# An antibody Fv against a HicB-like antitoxin

A glutamine on a β-strand is the landmark of this site, with the binder's heavy-chain loops gathered around it. It belongs to a HicB-like antitoxin domain-containing protein from a candidate division Zixibacteria bacterium, and the sequence may cover just one domain. All structures here are computed, and every change in binding reflects how a structure predictor rates the interface, with nothing measured.

Target: MTRQLPIIVERCEEGGFFAECPLLPGCHVQGETYEETLKEIQAAVEAMIDDYIASGDPLPVGAPILTTVTVER

Starting Fv: VH: EVQLQQSGAELVKPGASVKLSCKASGYDLTYYGIYWVKQRPGQGPEWIGEIFFLFGFKKFNEKFKSKATLTVDKSSSTAYIQLSSLTSEDSAVYYCSSLWYDPDSKRFIDYWGQGTTLTVSS VL: DVVMTQTPKFLLVSAGDRVTITCKASQSIDDNLAWYQQKPGQSPKLLIYYSSRRYTGVPDRFTGSGYGTDFTFTISAVQAEDLAVYFCQQLGSLPYTFGGGTKLEIK

Predicted starting complex, target first:
């Protein structure tokens, strides 16, 4: 079964990237490149989801919707 | 084995600054940061902020933004909190802690330092 | 900030009693709640994360439940070594606020 979970990726001031899943606090990684960081966070999220399934717990629900508002100033 | 070793107790005067340290050993820098907690007797603990070792990424409680500065030294695996313009309200035990999910072991990892007592006395 | 209201503040019980502690969040935090134990003179230790998952090595007598705003922590049969202060912490929204704590004493 395919599921989509939100991630947040931020470029760090000293270089590199930080990524986390906001539905899974503590599930985070750091990496040198964007591609490396995406691979690492996906692996971490997959392992956590596998742990939910093995425990029989309800999977995290809801993906956030990222949107914008217009400000005239 | 992961250990968080904090610096020793401090007695300081109002108006001064202090820098507390938290040395990590046995850590994989890929997965973790160090966060700081202030704990006063009779009050709930307060989360101050978190800093990640590898690239210095930070999360912060706005309440502490002007009071505390978080830094790391990767070469020594040490995190620091500097507290400025000290008052008696800053007297507390300060803990460093780390919480992350380790996908290799498929477990959450939670470690705490032993705490550093800061006393601000006139 | 999300306010965590933890009750009760104090419990005095006998060994073997069932203990229930609650935390209420001022807004939904889904299941992003942790429970900690702090024994006298020690740093906190994680017992429960994601509302109901026991941390590695935590005995079965410690359980947690809840989703959204209302969360419950239970010790099914209190033992003498459970004398501690217990805290909840929400991890759903910055800053990651704690409850005020519950001091558990054993007669």
């Amino acid at each position: 079964m395919t599921r989509q979970l939100p991630i947040i990726v931020e470029r760090c001031e000293e270089g590199g990237f930080f990524a986390e899943c906001p539905l899974l606090p503590g599930c985070h990684v750091q990496g040198e490149t964007y591609e490396e960081t995406l691979k690492e966070i996906q692996a971490a999220v997959e392992a956590m989801i596998d742990d939910y399934i093995a425990s029989g717990d309800p999977l995290p629900v809801g993906a956030p919707i990222l949107t914008t508002v217009t400000v005239e100033r | 084995e992961v250990q968080l070793q904090q610096s020793g107790a401090e007695l300081v005067k109002p108006g001064a600054s202090v820098k507390l340290s938290c040395k990590a050993s046995g850590y994989d820098l890929t997965y973790y940061g160090i966060y700081w907690v202030k704990q006063r007797p009779g009050q709930g603990p307060e989360w101050i902020g978190e800093i990640f070792f590898l690239f210095g990424f930070k999360k912060f409680n706005e309440k502490f933004k002007s009071k505390a500065t978080l830094t790391v030294d990767k070469s020594s695996s040490t995190a620091y909190i500097q507290l400025s313009s000290l008052t008696s309200e800053d007297s507390a035990v300060y803990y460093c802690s780390s919480l992350w999910y380790d996908p290799d072991s498929k477990r959450f990892i939670d470690y705490w330092g032993q705490g550093t007592t800061l006393t601000v006395s006139s | 900030d999300v306010v965590m209201t933890q009750t009760p503040k104090f419990l005095l019980v006998s060994a073997g009693d069932r203990v229930t502690i609650t935390c209420k969040a001022s807004q939904s935090i889904d299941d992003n709640l942790a429970w900690y134990q702090q024994k006298p003179g020690q740093s906190p230790k994680l017992l429960i994360y994601y509302s109901s998952r026991r941390y590695t090595g935590v005995p079965d007598r410690f359980t947690g439940s809840g989703y959204g705003t209302d969360f419950t922590f239970t010790i099914s049969a209190v033992q003498a070594e459970d004398l501690a202060v217990y805290f909840c912490q929400q991890l759903g929204s910055l800053p990651y606020t704690f409850g005020g704590g519950t001091k558990l004493e054993i007669k």

Numbering runs sequentially along each chain and follows no antibody scheme. Binder residues are marked VH or VL, and unmarked residues belong to the target. Each design is built on and compared with the template, the best sequence so far.

## Design 1: VH F108T and VL L91A

VH Phe108 in CDR-H3 rests on target Gly26 and Met48, and VL Leu91 in CDR-L3 lies against Pro25. What happens when both shrink?

Result: The modelled interface deteriorates, and the template stays. The Fv cannot be placed with confidence. Lost nonpolar cover over the Pro25 loop is a plausible cause, though neither substitution is tested alone.

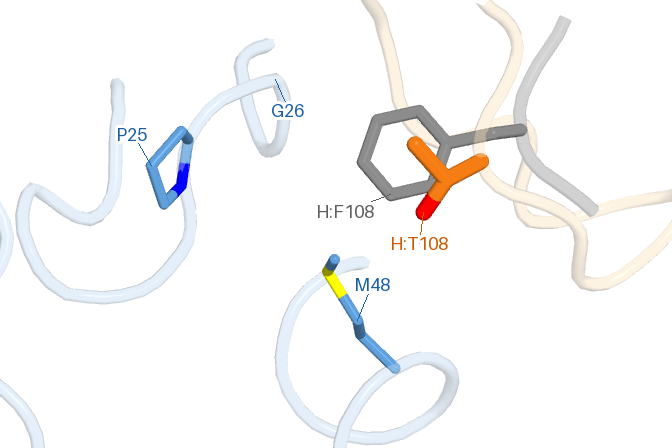
VH F108T near target Pro25, Gly26 and Met48, with the old side chain gray, the new one orange and target residues blue. In every panel, a dashed line is a polar contact in that particular model; the discussion ignores those that don't recur across predictions.

## Design 2: VH W100F and VL L91F

VH Trp100 in CDR-H3 packs against target His28, while VL Leu91 meets Pro25. Can phenylalanine serve at both positions?

Result: Predicted affinity falls, so neither substitution is kept. No reliable pose emerges. The smaller ring may cover His28 less well, or the new VL ring may fit poorly beside Pro25.

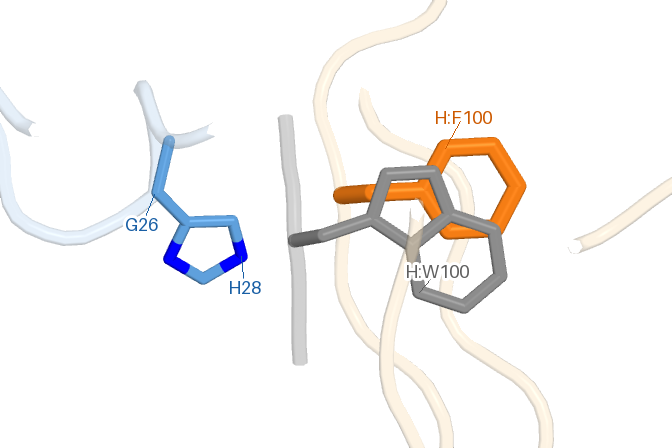
VH W100F beside target Gly26 and His28.

## Design 3: VH T30K, F55Y and F57Y

VH Thr30 in CDR-H1 pairs backbone to backbone with target Gln30. In CDR-H2, VH Phe55 lies across Cys12, Gly15, Gly16 and Gln30 through Glu32, and VH Phe57 covers Glu10, Cys12 and Phe18. How do a positive charge and two hydroxyls fare?

Result: Predicted binding is improved, and this becomes the template. VH Lys30 keeps the backbone pairing, packs on Val29 and forms a salt bridge with Glu40. VH Tyr57 adds a hydrogen bond to Glu10, while VH Tyr55 keeps most of the old contacts but leaves Glu32. Supplying partners for the glutamates probably helps, although the three substitutions share the credit.

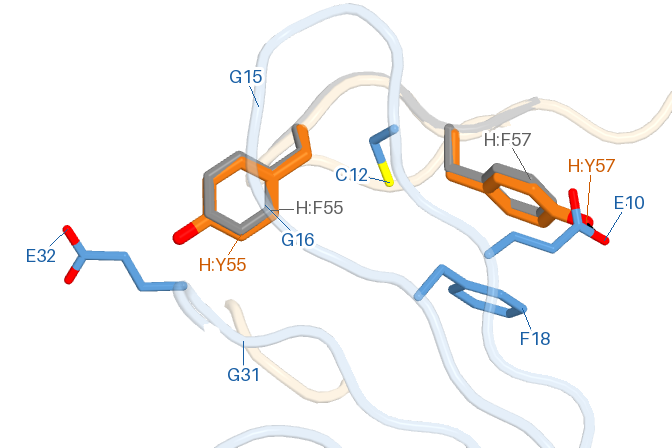
VH F55Y and F57Y among target Glu10, Cys12, Gly15, Gly16 and Phe18.

## Design 4: VH Y55F and VL R53Q

VH Tyr55 covers the glycine-rich patch by target Cys12. VL Arg53 in CDR-L2 forms salt bridges with Asp51 and Asp57 and leans on Tyr52. What follows from removing the hydroxyl and the charge?

Result: The pair is predicted to be harmful and is dropped. The binding pose is uncertain. Phenylalanine sits well at VH 55 in the starting model, so suspicion falls on the glutamine, which cannot balance the aspartates' charge.

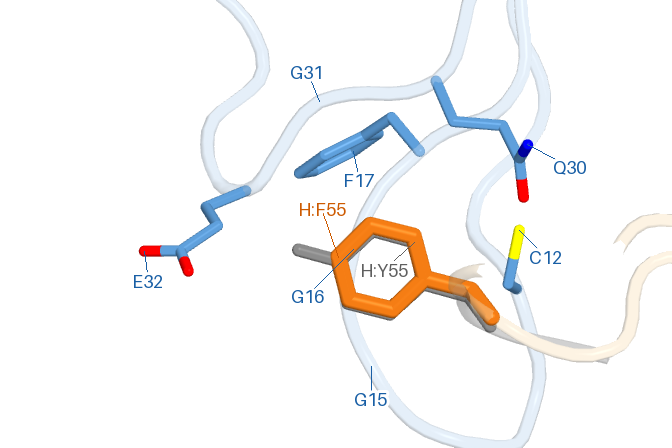
VH Y55F near target Cys12, Gly15, Gly16 and Gln30.

## Design 5: VH Y57W

VH Tyr57 hydrogen-bonds to target Glu10 and packs on Glu10, Cys12 and Phe18. How does a larger ring compare?

Result: Tryptophan is computed to be unfavorable, and tyrosine stays. It packs on the same residues but loses the hydrogen bond, and VH Lys30 slips off Val29. Extra ring surface apparently cannot replace a hydroxyl that reaches the carboxylate.

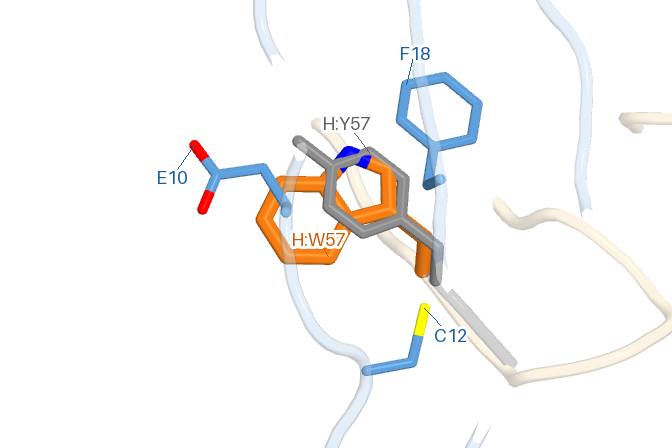
VH Y57W against target Glu10, Cys12 and Phe18.

## Design 6: VH Y31N and Y55L

VH Tyr31 in CDR-H1 packs on target Val29 and makes a backbone hydrogen bond with His28. VH Tyr55 spreads over Gly15 and Gly16. What happens without these rings?

Result: Predicted affinity falls sharply, and the template stands. The model finds no convincing placement. Flat rings can lie close against exposed backbone, which asparagine and branched leucine may do poorly, but their separate effects are unknown.

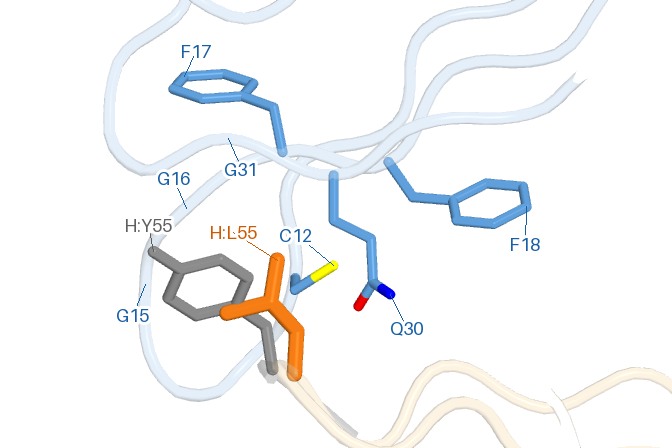
VH Y55L near target Cys12, Gly15, Gly16 and Gln30.

## Design 7: VH Y31F

VH Tyr31 contacts target Val29 and, through a backbone hydrogen bond, His28. Does its hydroxyl matter?

Result: Predicted binding is essentially unchanged, and the template keeps tyrosine. Phenylalanine preserves both interactions, suggesting that the ring and main chain do the work.

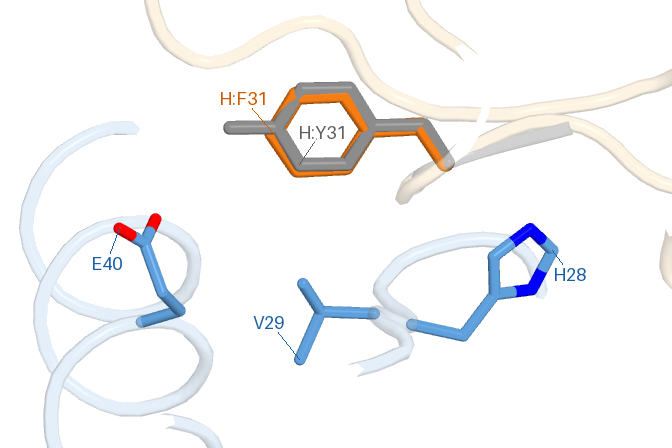
VH Y31F beside target His28, Val29 and Glu40.

## Design 8: VH P103V and VL N32V

VH Pro103 in CDR-H3 touches Ala44 on the target helix, and VL Asn32 in CDR-L1 sits against Pro25. Does valine suit these places?

Result: The modelled interface deteriorates, so both valines are discarded. With no trustworthy pose, the cause is unclear. Losing proline may loosen CDR-H3, or a branched side chain may crowd Pro25.

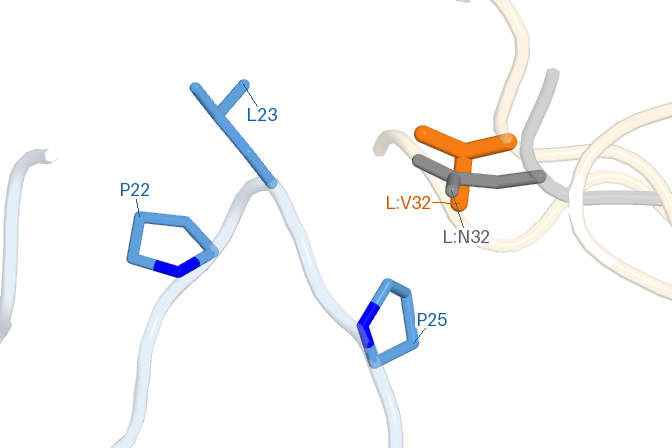
VL N32V near target Pro22, Leu23 and Pro25.

## Design 9: VH G56F and Y101R

VH Gly56 in CDR-H2 only grazes target Glu14. VH Tyr101 in CDR-H3 packs on Ala47 and Met48 and hydrogen-bonds to the backbones of Gly26 and Ala47. What do a new ring and an arginine bring?

Result: Predicted binding is reduced, and the template is retained. VH Phe56 reaches Glu13 and Glu14. VH Arg101 keeps the hydrogen bonds and gains a salt bridge with Asp51, but no longer packs on Ala47. Other contacts appear, including a salt bridge from VH Lys106 to Asp50, yet VH Leu29 and VH Phe52 lose their contacts with Gln30, and VH Lys30 leaves Val29. Gains at the edge may not repay a disturbed center.

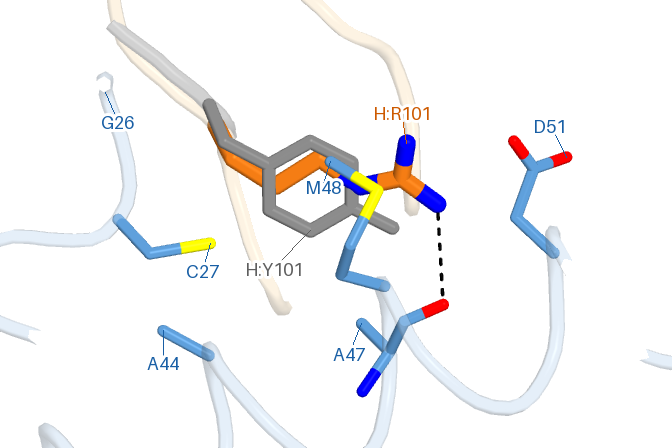
VH Y101R among target Gly26, Cys27, Ala47, Met48 and Asp51.

## Design 10: VH F52L and VL R53K

VH Phe52 in CDR-H2 nestles against target Phe18, His28 and Gln30, while VL Arg53 bridges Asp51 and Asp57. Are chemically similar residues interchangeable here?

Result: The pair is predicted to be very harmful and is set aside. No dependable complex is found. Leucine lacks the flat aromatic face, and lysine may span the aspartates less well than arginine's broad guanidinium group. Either could be responsible.

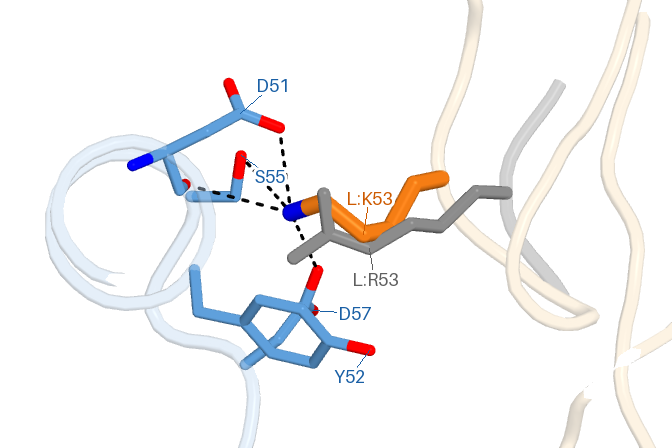
VL R53K near target Asp51, Tyr52, Ser55 and Asp57.

## Design 11: VH Y55G and VL D31N

VH Tyr55 packs across target Cys12, Gly15, Gly16, Gln30 and Gly31, whereas VL Asp31 in CDR-L1 just brushes Tyr52. How does the Fv respond to losing a side chain and a charge?

Result: Predicted affinity falls, leaving the template in place. The pose is unresolved. Uncovering the glycine-rich patch seems the likelier cause, though the VL substitution may contribute.

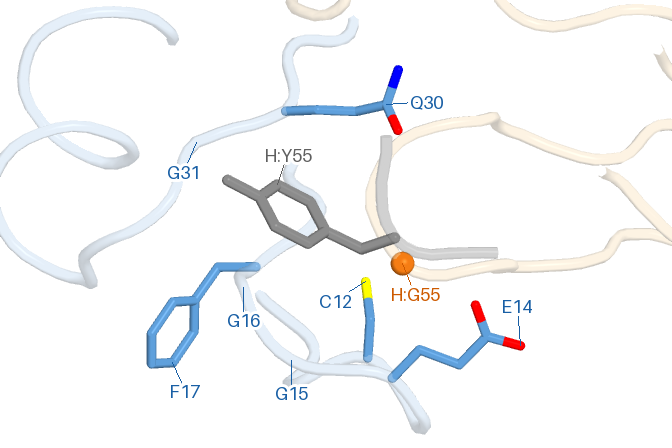
VH Y55G near target Cys12, Gly15, Gly16 and Gln30.

## Design 12: VH K59H

VH Lys59 in CDR-H2 lies on target Phe18 and forms a salt bridge with Glu20. Can histidine do the same job?

Result: This substitution is computed to be unfavorable, so lysine remains. The model no longer settles on a pose. Histidine is shorter and mostly neutral, so it probably cannot both cross Phe18 and pair with Glu20.

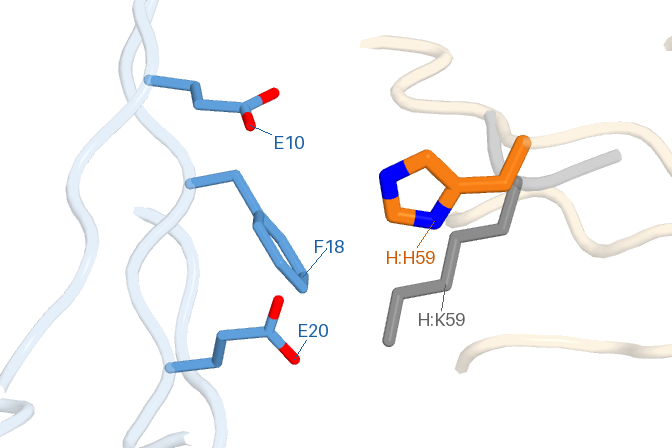
VH K59H near target Glu10, Phe18 and Glu20.

## Design 13: VH Y32F

VH Tyr32 in CDR-H1 meets the target only through a backbone hydrogen bond with Gln30. What does removing its hydroxyl do?

Result: The modelled interface improves, making this the new template. The hydrogen bond persists, and VH Tyr101 gains packing on Cys27. The side chain itself does not touch the target, so the effect may be indirect, through the way the loops settle.

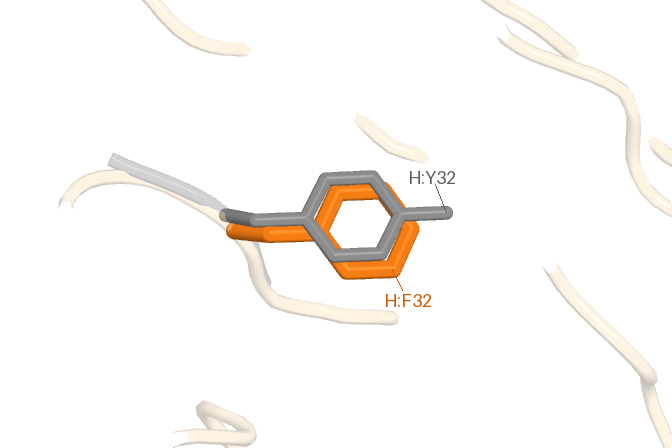
VH Y32F, with no target residue near enough to draw.

## Design 14: VH L99R and VL D30N

VH Leu99 in CDR-H3 has only glancing contact with target Gly26 and His28, as does VL Asp30 in CDR-L1 with Leu23. What does a shift toward positive charge do at these positions?

Result: Predicted affinity rises, and both substitutions enter the template. VH Arg99 merely skims His28, VL Asn30 stays marginal, and VH Phe108 loses its packing on Met48. The contacts do not explain the gain, though a more positive Fv may suit this acidic target.

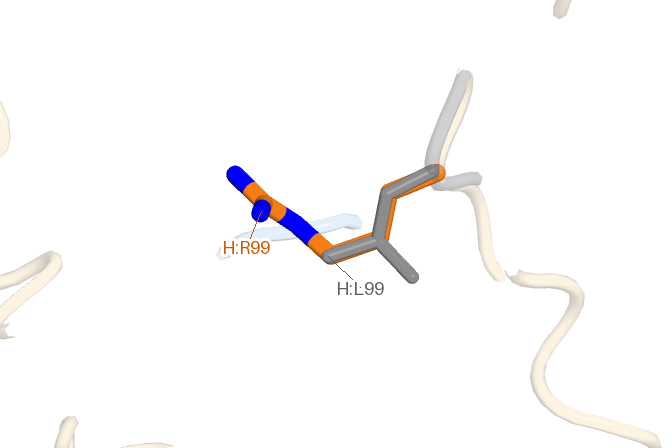
VH L99R, with no target residue within drawing range.

## Design 15: VH K30T and VL L91W

VH Lys30 binds target Gln30 through the backbone, packs on Val29 and pairs with Glu40. VL Leu91 touches Pro25. How does the original threonine fare alongside a bulkier VL residue?

Result: Predicted binding is reduced, and neither is carried forward. VH Thr30 keeps the backbone pairing and Val29 contact but loses the salt bridge and a further hydrogen bond to Gln30. VL Trp91 still reaches only Pro25. The missing lysine is a likely cause, though it is not isolated.

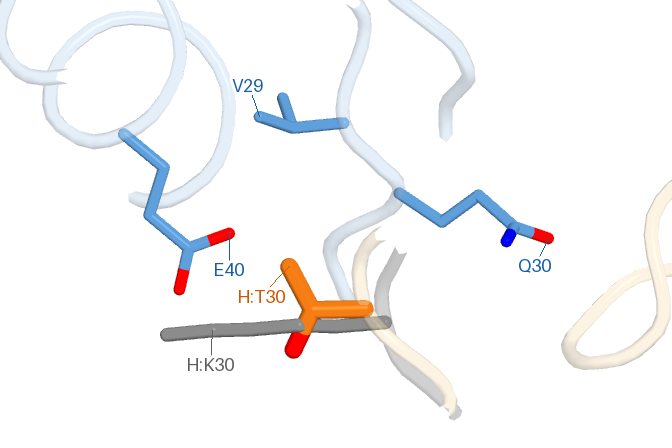
VH K30T beside target Val29, Gln30 and Glu40.

## Design 16: VH Y55N, K59M and R99I

VH Tyr55 covers the patch around target Gly15 and Gly16, VH Lys59 engages Phe18 and Glu20, and VH Arg99 lies just off His28. What happens when the ring and both charges go?

Result: The modelled interface deteriorates badly, and the template is unchanged. VH Asn55 hydrogen-bonds to the backbones of Phe17 and Gly31 but covers less surface. VH Met59 makes no lasting contact, VH Ile99 remains peripheral, and VH Phe108 regains Met48. The lost packing and charge probably outweigh these additions.

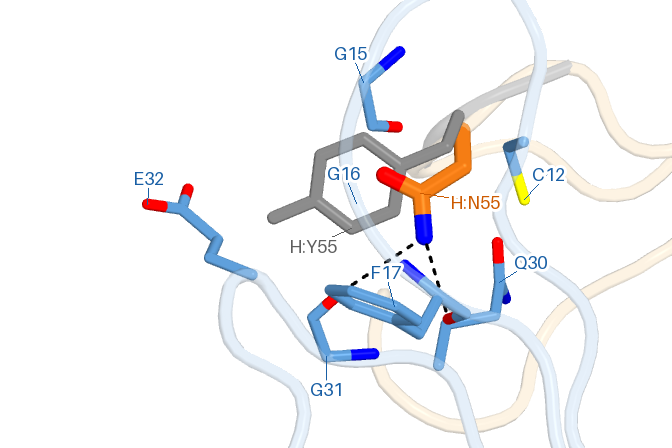
VH Y55N among target Cys12, Gly16, Phe17, Gln30 and Gly31.

## The overall best design

Design 14 comes out on top, carrying VH T30K, Y32F, F55Y, F57Y and L99R with VL D30N. Its predicted binding is far better than that of the starting Fv, and its modelled interface is moderately confident.

Final Fv: VH: EVQLQQSGAELVKPGASVKLSCKASGYDLKYFGIYWVKQRPGQGPEWIGEIFFLYGYKKFNEKFKSKATLTVDKSSSTAYIQLSSLTSEDSAVYYCSSRWYDPDSKRFIDYWGQGTTLTVSS VL: DVVMTQTPKFLLVSAGDRVTITCKASQSINDNLAWYQQKPGQSPKLLIYYSSRRYTGVPDRFTGSGYGTDFTFTISAVQAEDLAVYFCQQLGSLPYTFGGGTKLEIK

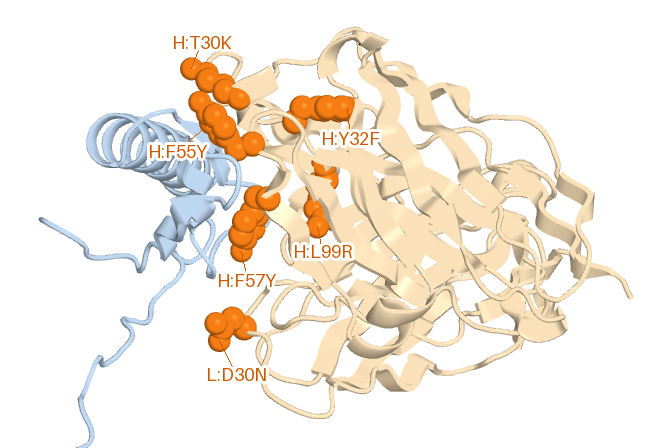
The final complex, with the target pale blue, the binder pale orange and side chains that differ from the start as orange spheres.

## What this target wants from a binder

The predictions favor backbone hydrogen bonds from CDR-H1 to the target's His28–Gln30 strand, surrounded by aromatic rings at VH 31, 52, 55 and 100. Tyrosine and phenylalanine serve equally at VH 31, while phenylalanine is preferred at VH 32. Tyrosine suits VH 57, where it can reach Glu10.

Around the acidic rim, they favor long, positive side chains: VH Lys59 for Glu20, VH Lys30 for Glu40, and VL Arg53 for Asp51 and Asp57. The best model also covers the Pro25 loop and neighboring helix with VH Tyr101, Pro103 and Phe108, together with VL Asn32, Tyr50 and Leu91. Apart from VH 31, 32, 57 and 59, these preferences rest on combined substitutions or modelled contacts alone.

The predictions argue against stripping the central rings, removing the charges that pair with target carboxylates, or adding bulk for its own sake, especially when new edge contacts come at the expense of Gln30.